The binder, a nanobody, covers a mostly helical surface of holo-[acyl-carrier-protein] synthase from Heliobacteriaceae, where hydrophobic side chains lie among charged ones. The structures and outcomes below are model predictions that no experiment has checked.

Target sequence: MDSMAVGCDIVEISRIREAAQRHPRFLRRVFSPAEIAECESRPNPWQSFAARFAAKEAVIKALPAGCSPALTEMEVLRDPAGKPQLFFTGAAAGLVEKSGWNGWSVSLSHDRDHAIATVIAWRTKREEAMRCDL

Starting nanobody: QVQLQESGGGLVQAGGSLRLSCAASGNKISLYNVGWYRQAPGKEREFVAGIRRSGSTSYADSVKGRFTISRDNAKNTVYLQMNSLKPEDTAVYYCAVGKFTSFGLGELFDYWGQGTQVTVSS

Computed backbone of the complex, before any changes:
């Protein structure tokens, strides 16, 4: 049986900016070094950070109940064509594999004040759903 | 908009138990992810336990097996049952609510209670 899951999240860009400005370790607690480097290379880095935060929250919403991978281990990075892609590293890779989802797609958007992310997960063959307790 | 009021704190001997309550008003507690946080003097605030809108729960490693979070939607209240208390559990305990699932990012939670003191004597 094929199945899909969807997650979506919206976040005020200013909430991410202010958290990072008030808390020196905030960015490193949420984003991998690769994500920080990529976002800081953009003309408006806060839009890029906020969109990736929304993507991580969207991933969690698409995963089974109780499955909450570490934020830095859910990477959102652009491929050479500029398209955002999801990568799972470390312990998160194992959690996602146990969830049975073997395909992921992400789309990001923002306006002046908000960033939004939508994530779709799917599987091409039947997998037993497993409880995630992190 | 929601307002939160903690209660149930106090002085207890090590090994004892306390039950904290977080009563919500102004909106339904079931619309939020709810976390308990604590802060000891001279230390940073830390995550203790959380319950998501879905009902799934998360606990800090230091309290797993000893603390239990639960929700009573009819009373619009979230509870933290604290068993086998240790002096290291001494802190002000806060409840907080927000829309995000990542409890380790308390700085992004929207509404906070005023806190209740828990003191565990040895």
């Amino acid at each position: 049986m094929d199945s899909m899951a969807v997650g979506c999240d919206i976040v005020e860009i200013s909430r991410i900016r202010e958290a990072a400005q008030r808390h020196p370790r905030f960015l490193r607690r949420v984003f991998s070094p690769a994500e920080i480097a990529e976002c800081e290379s953009r003309p408006n880095p806060w839009q890029s950070f906020a969109a990736r935060f929304a993507a991580k929250e969207a991933v969690i919403k698409a995963l089974p109940a109780g499955c909450s991978p570490a934020l830095t281990e859910m990477e959102v990075l652009r491929d050479p064509a500029g398209k955002p892609q999801l990568f799972f590293t470390g312990a998160a890779a194992g959690l996602v594999e146990k969830s049975g989802w073997n395909g992921w797609s992400v789309s990001l958007s923002h306006d002046r004040d908000h960033a939004i992310a939508t994530v779709i997960a799917w599987r091409t063959k039947r997998e037993e759903a497993m409880r995630c307790d992190l | 908009q929601v307002q939160l009021q903690e209660s149930g704190g106090g002085l207890v001997q090590a090994g004892g138990s306390l039950r904290l309550s977080c009563a919500a008003s102004g909106n339904k507690i079931s619309l939020y992810n709810v976390g308990w946080y604590r802060q000891a003097p001279g230390k940073e605030r830390e995550f203790v336990a959380g319950i998501r809108r879905s009902g799934s729960t998360s606990y800090a490693d230091s309290v797993k097996g000893r603390f239990t979070i639960s929700r009573d939607n009819a009373k619009n209240t979230v509870y933290l049952q604290m068993n086998s208390l240790k002096p290291e559990d001494t802190a002000v305990y806060y409840c907080a609510v927000g829309k995000f699932t990542s409890f380790g990012l308390g700085e992004l939670f929207d509404y906070w209670g005023q806190g209740t003191q828990v003191t565990v004597s040895s």

Numbering runs sequentially along each chain rather than by an antibody scheme. At the outset, the binder's CDR3 rests against the target's F26, F53 and L71, hydrogen-bonds to E57, and forms salt bridges with R15 and R29. All mutations are in the binder, and each trial is compared with the parent sequence, the best design up to that point.

## Trial 1: positions 101 and 109

Through T101->L + F109->D, predicted affinity falls. The variant has no reliable docking geometry. Leucine cannot make threonine's side-chain hydrogen bond to the target's E57, and aspartate replaces a ring that grazes the target's R15. Either CDR3 mutation could be responsible.

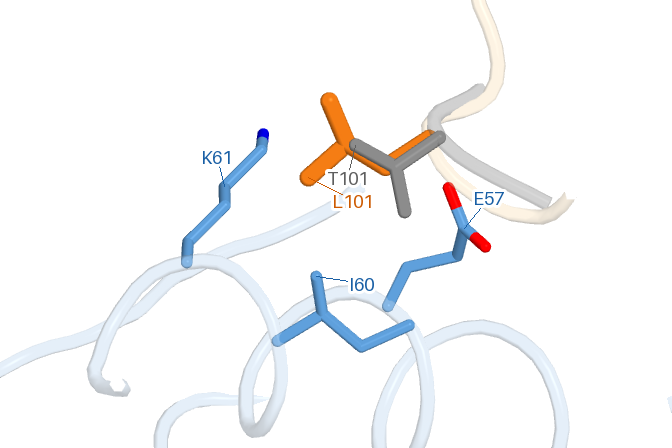
T101->L near the target's E57, I60 and K61, with the old side chain gray, the new one orange and target residues blue. These views use one predicted model apiece and draw its polar contacts as dashes; some don't hold up in repeat predictions, and the text doesn't count them.

## Trial 2: positions 58 and 104

S58->L + G104->D seems to help binding in the model. In CDR2, leucine reaches the target's G66 and S68, where serine has no lasting contact. D104 keeps glycine's backbone hydrogen bond to the target's R29, and the binder's F100 gains R15, though K99 and S102 lose hydrogen bonds. The added nonpolar contact may contribute, but the mutations are not tested separately. Both enter the parent sequence.

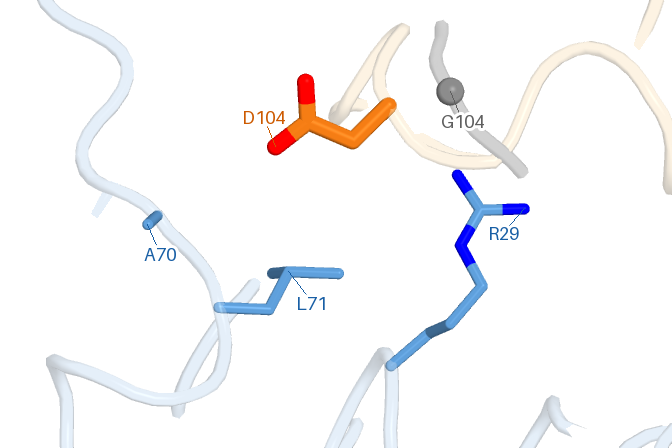
G104->D with the target's R29, A70 and L71.

## Trial 3: positions 102 and 108

For the S102->A + L108->R variant, predicted binding weakens sharply. The model cannot place it with confidence. In the parent sequence, S102 lies against the target's L71 and L108 against F26. Alanine removes a hydroxyl, while arginine brings charge to a hydrophobic contact, plausibly the greater disruption.

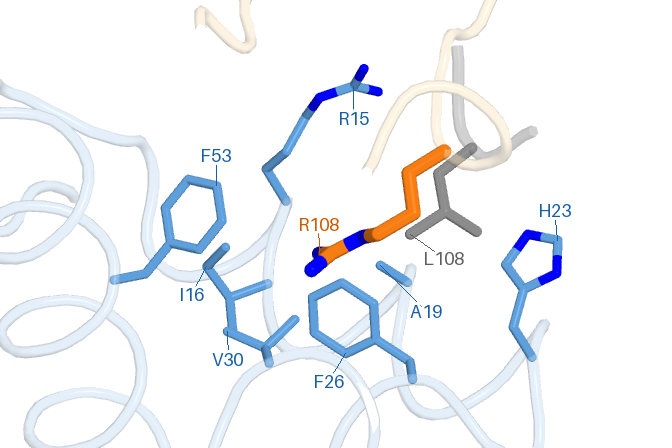
L108->R laid onto the parent's pose, among the target's R15, H23, F26 and F53.

## Trial 4: positions 100 and 101

With F100->I + T101->R, computed affinity holds about steady. Isoleucine keeps the target's F53 but loses R15. Arginine retains the backbone hydrogen bond to E57 and gains a salt bridge with the target's D9, yet sits close to the like-charged K61. Gains and losses may cancel, and the parent sequence stays.

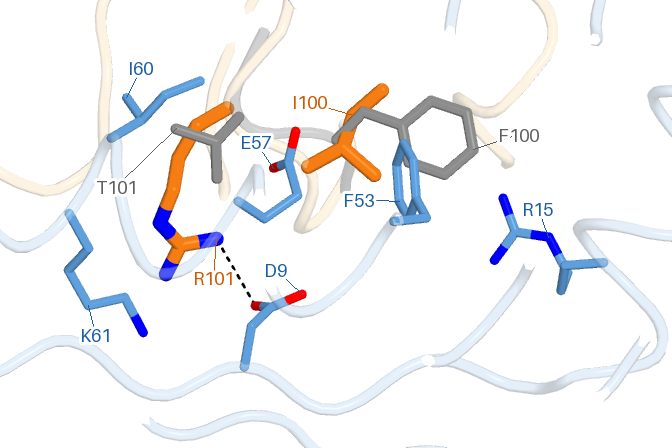
T101->R + F100->I with the target's D9, R15, F53, E57 and K61.

## Trial 5: positions 58 and 108

L58->M + L108->R appears to hurt modelled binding badly. No dependable complex emerges. Methionine replaces the leucine touching the target's G66 and S68, a fairly conservative swap, so suspicion falls on the arginine again placed at the F26 contact.

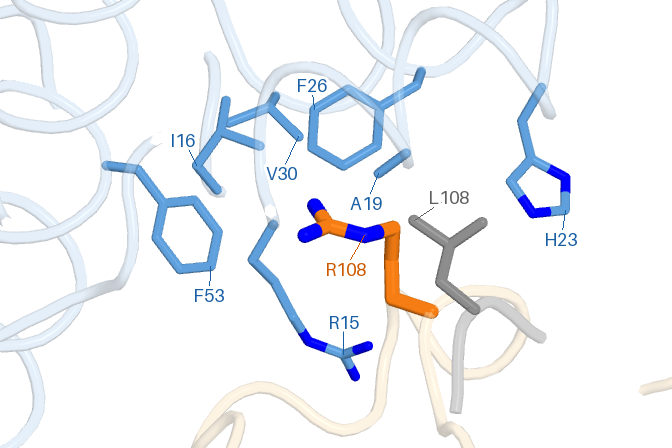
L108->R superimposed on the parent's pose, near the target's A19, H23 and F26.

## Trial 6: positions 100 and 101

For F100->L + T101->L, the expected strength of binding shrinks. L100 touches the target's F53 but no longer R15. L101 lies against I60 and K61 and keeps the backbone bond to E57, but loses the side-chain one. Both variants containing L101 fare worse, hinting that this charged neighborhood prefers a polar residue.

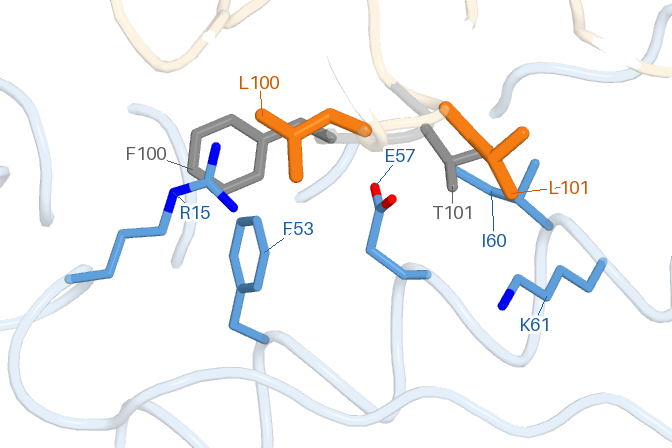
T101->L + F100->L with the target's R15, F53, E57, I60 and K61.

## Trial 7: positions 102 and 108

Under S102->R + L108->F, predicted affinity is little changed. R102 forms a salt bridge with the target's E57, and F108 extends beyond F26 to H23, R25 and R29. However, the binder shifts, costing T101 its backbone bond to E57 and L105 its contact with V30. The new interactions seem only to offset the lost ones, and neither mutation is kept.

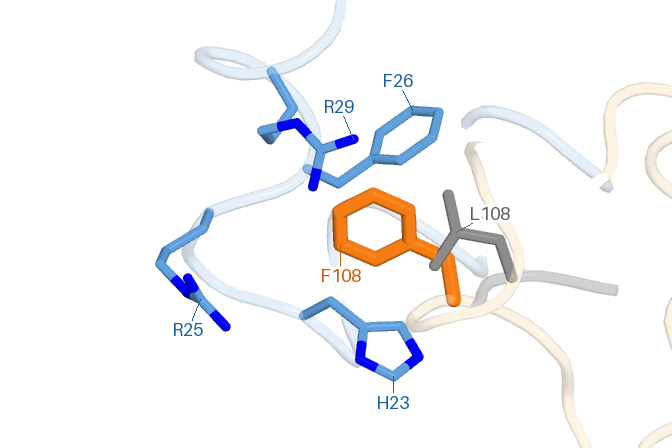
L108->F with the target's H23, R25, F26 and R29.

## Trial 8: positions 57 and 108

T57->S + L108->R looks very damaging to computed binding. The binder's placement is again uncertain. Its T57, in CDR2, only brushes the target's G66. Three different pairings with R108 now share this result, strongly suggesting that arginine is unsuited to the site by the target's F26.

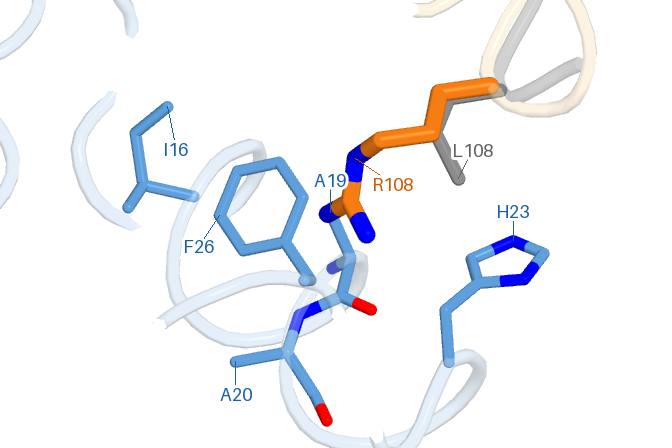
L108->R overlaid on the parent's pose, beside the target's I16, A19, A20, H23 and F26.

## Trial 9: position 102

For the S102->W variant, predicted binding weakens. Tryptophan keeps the target's L71 and adds K56, I60 and M74, but touches E57 without serine's backbone hydrogen bond. The rigid ring may disturb the loop's seating more than its extra contact repays.

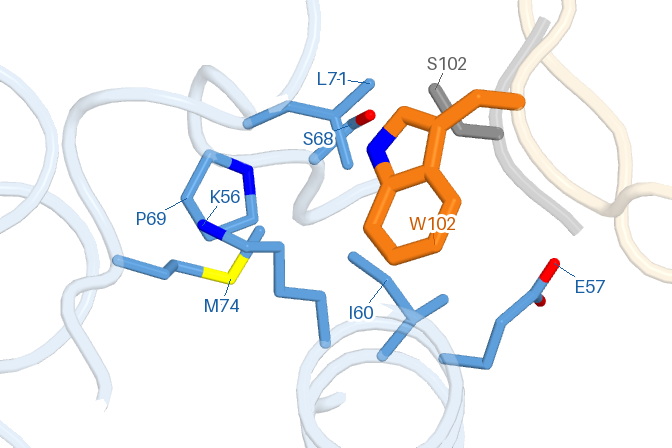
S102->W with the target's K56, E57, I60, L71 and M74.

## Trial 10: position 101

Through T101->E, modelled affinity rises. Glutamate gives up threonine's side-chain hydrogen bond but keeps the backbone bond to the target's E57, and lies along E57, I60 and K61. A long side chain ending in an acid may suit the nearby lysine, although no salt bridge appears and E57 is itself acidic. E101 joins the parent sequence.

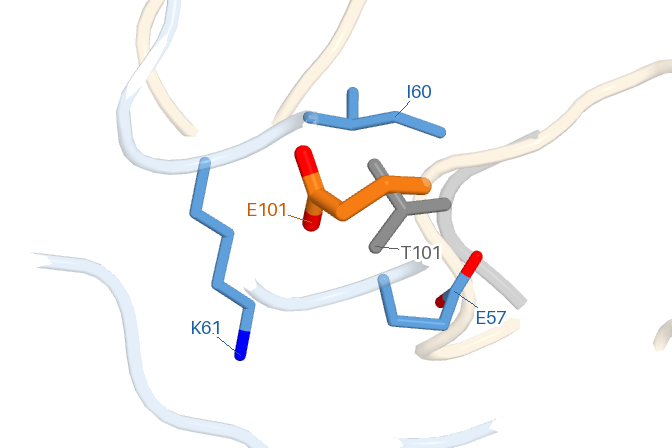
T101->E with the target's E57, I60 and K61.

## Trial 11: position 104

D104->N seems neutral for predicted binding. Both residues hydrogen-bond to the target's R29 through the backbone, so the negative charge appears dispensable. The parent sequence retains D104.

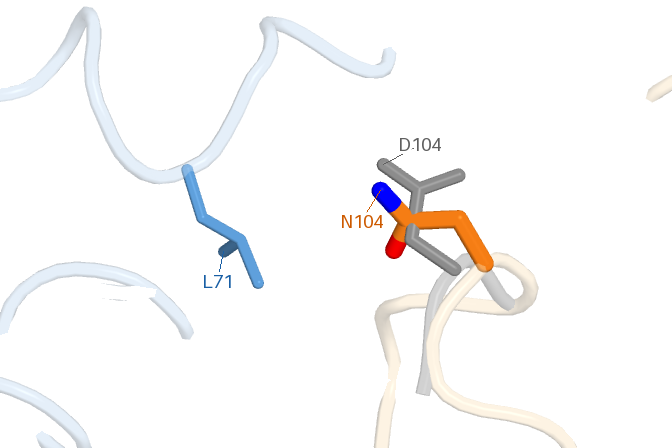
D104->N near the target's L71.

## Trial 12: position 105

For L105->M, the computed strength of binding drops. Leucine touches the target's F26, V30, F53 and L71, whereas methionine loses F53 and L71 and picks up R29. The binder's E101 also loses side-chain contact with E57. Leucine's branched shape probably fills this hydrophobic pocket better.

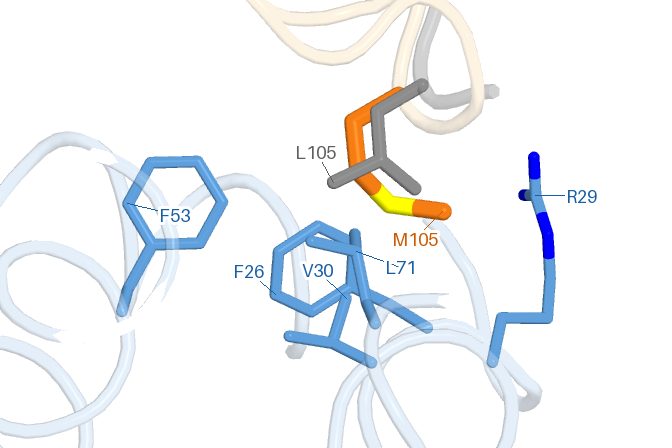
L105->M with the target's F26, R29, V30, F53 and L71.

## Trial 13: positions 101 and 102

With E101->N + S102->I, predicted affinity falls steeply. The model finds no convincing bound arrangement. Both original residues hydrogen-bond to the target's E57 through their backbones. Shortening the first and adding a branched side chain at the second may distort that segment, though their effects cannot be separated.

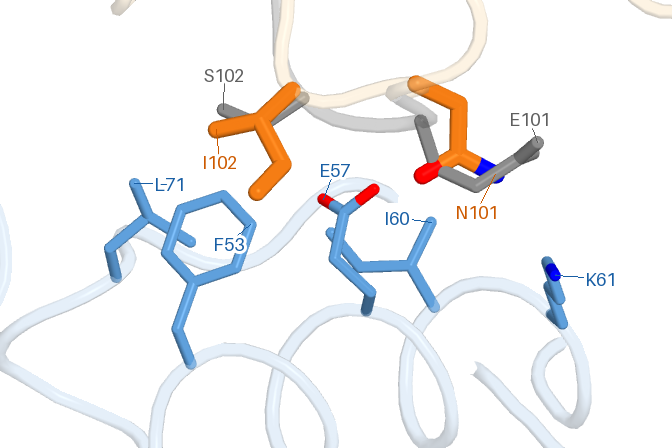
E101->N + S102->I laid onto the parent's pose, near the target's F53, E57, I60, K61 and L71.

## Trial 14: positions 107 and 108

E107->D + L108->I appears to help modelled binding greatly. The shorter D107 keeps the salt bridge with the target's R29 but leaves H23. I108 takes up H23 and keeps F26, giving up F53 and a backbone bond to R15. The binder's F109 now settles against R15 and A19, while its D110 loses a salt bridge with R15. The gain may reflect a better fit of this whole stretch, and neither mutation can be credited alone. Both enter the parent sequence.

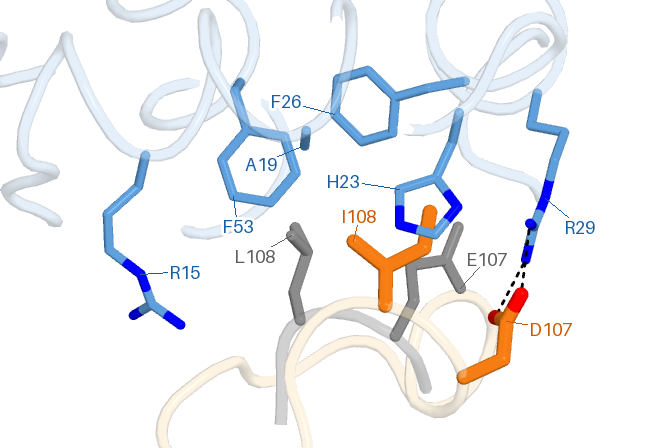
E107->D + L108->I with the target's R15, A19, H23, F26, R29 and F53.

## Trial 15: positions 54 and 99

For S54->G + K99->V, expected binding weakens drastically. The variant cannot be docked reliably. Neither S54 in CDR2 nor K99 in CDR3 consistently touches the target in the parent sequence, so contacts do not explain the result.

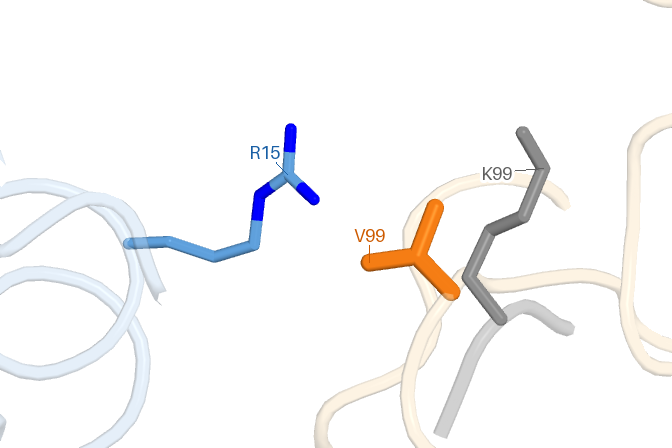
K99->V near the target's R15.

## Trial 16: position 56

Through S56->G, predicted affinity stays roughly level. This CDR2 serine only skims the target's A65 and G66, and glycine still skims A65, so there seems little to lose. The mutation is not kept.

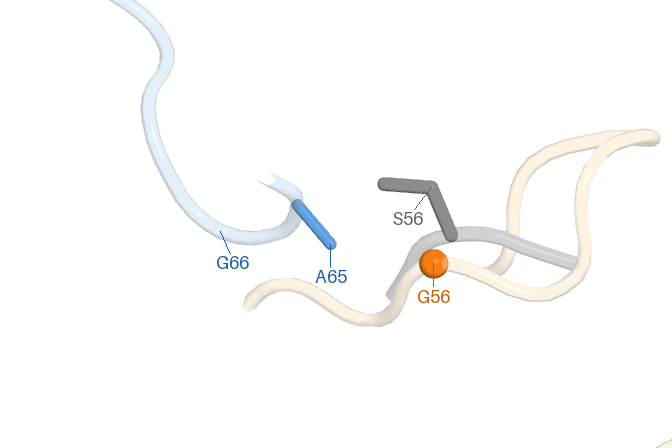
S56->G with the target's A65 and G66.

## Trial 17: positions 56 and 99

S56->G + K99->V seems to leave computed binding about the same. G56 grazes the target's A65 and V99 grazes R15, while the binder's R52 gains a hydrogen bond to the A65 backbone. Valine is tolerated here, which points to S54->G, or its pairing with valine, as the problem in trial 15. The parent sequence stands.

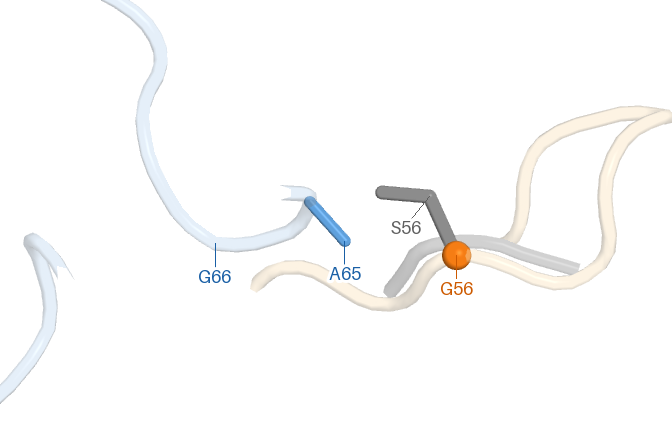
S56->G beside the target's A65 and G66.

## The resulting design

The best design comes from trial 14 and carries S58->L + T101->E + G104->D + E107->D + L108->I. It is predicted to bind far better than the starting nanobody, with a confidently modelled interface.

Final nanobody: QVQLQESGGGLVQAGGSLRLSCAASGNKISLYNVGWYRQAPGKEREFVAGIRRSGSTLYADSVKGRFTISRDNAKNTVYLQMNSLKPEDTAVYYCAVGKFESFDLGDIFDYWGQGTQVTVSS

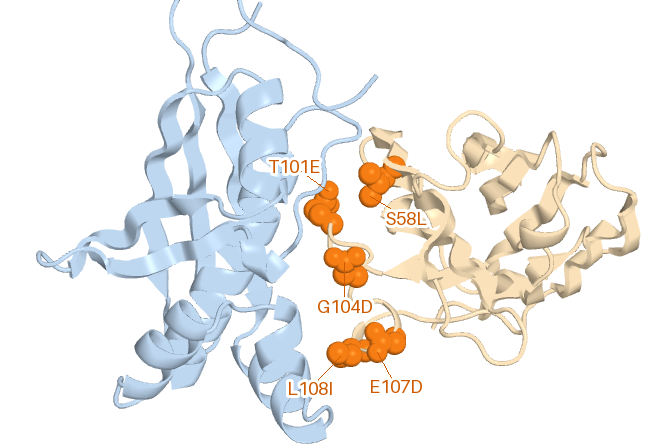
The whole final complex, with the target pale blue, the binder pale orange and side chains that differ from the start as orange spheres.

## What this target wants

The predictions favor a CDR3 that covers the target's hydrophobic patch with well-fitting nonpolar side chains. The binder's F100 meets V11, R15, F53 and E57, and its L105 meets V30, F53 and L71. Its I108 lies against H23 and F26, and its F109 against R15, A19 and F26.

Around this core, the model favors glutamate at binder position 101 and a small serine at 102, both with backbone bonds to the target's E57. The target's R29 takes a salt bridge from D107 and a backbone bond from position 104, where aspartate and asparagine serve about equally. At the edge, the binder's L58 covers the target's G66 and S68, and its framework K64 pairs with the target's D133.

The predictions argue against tryptophan at binder position 102 and methionine at 105, and, though it is only tested in pairs, strongly against arginine at 108. Leucine at 101, glycine at 54 and the combination of N101 with I102 also warrant caution. Extra contact alone is a poor guide, since larger side chains can add it while giving up a backbone bond to the target's E57.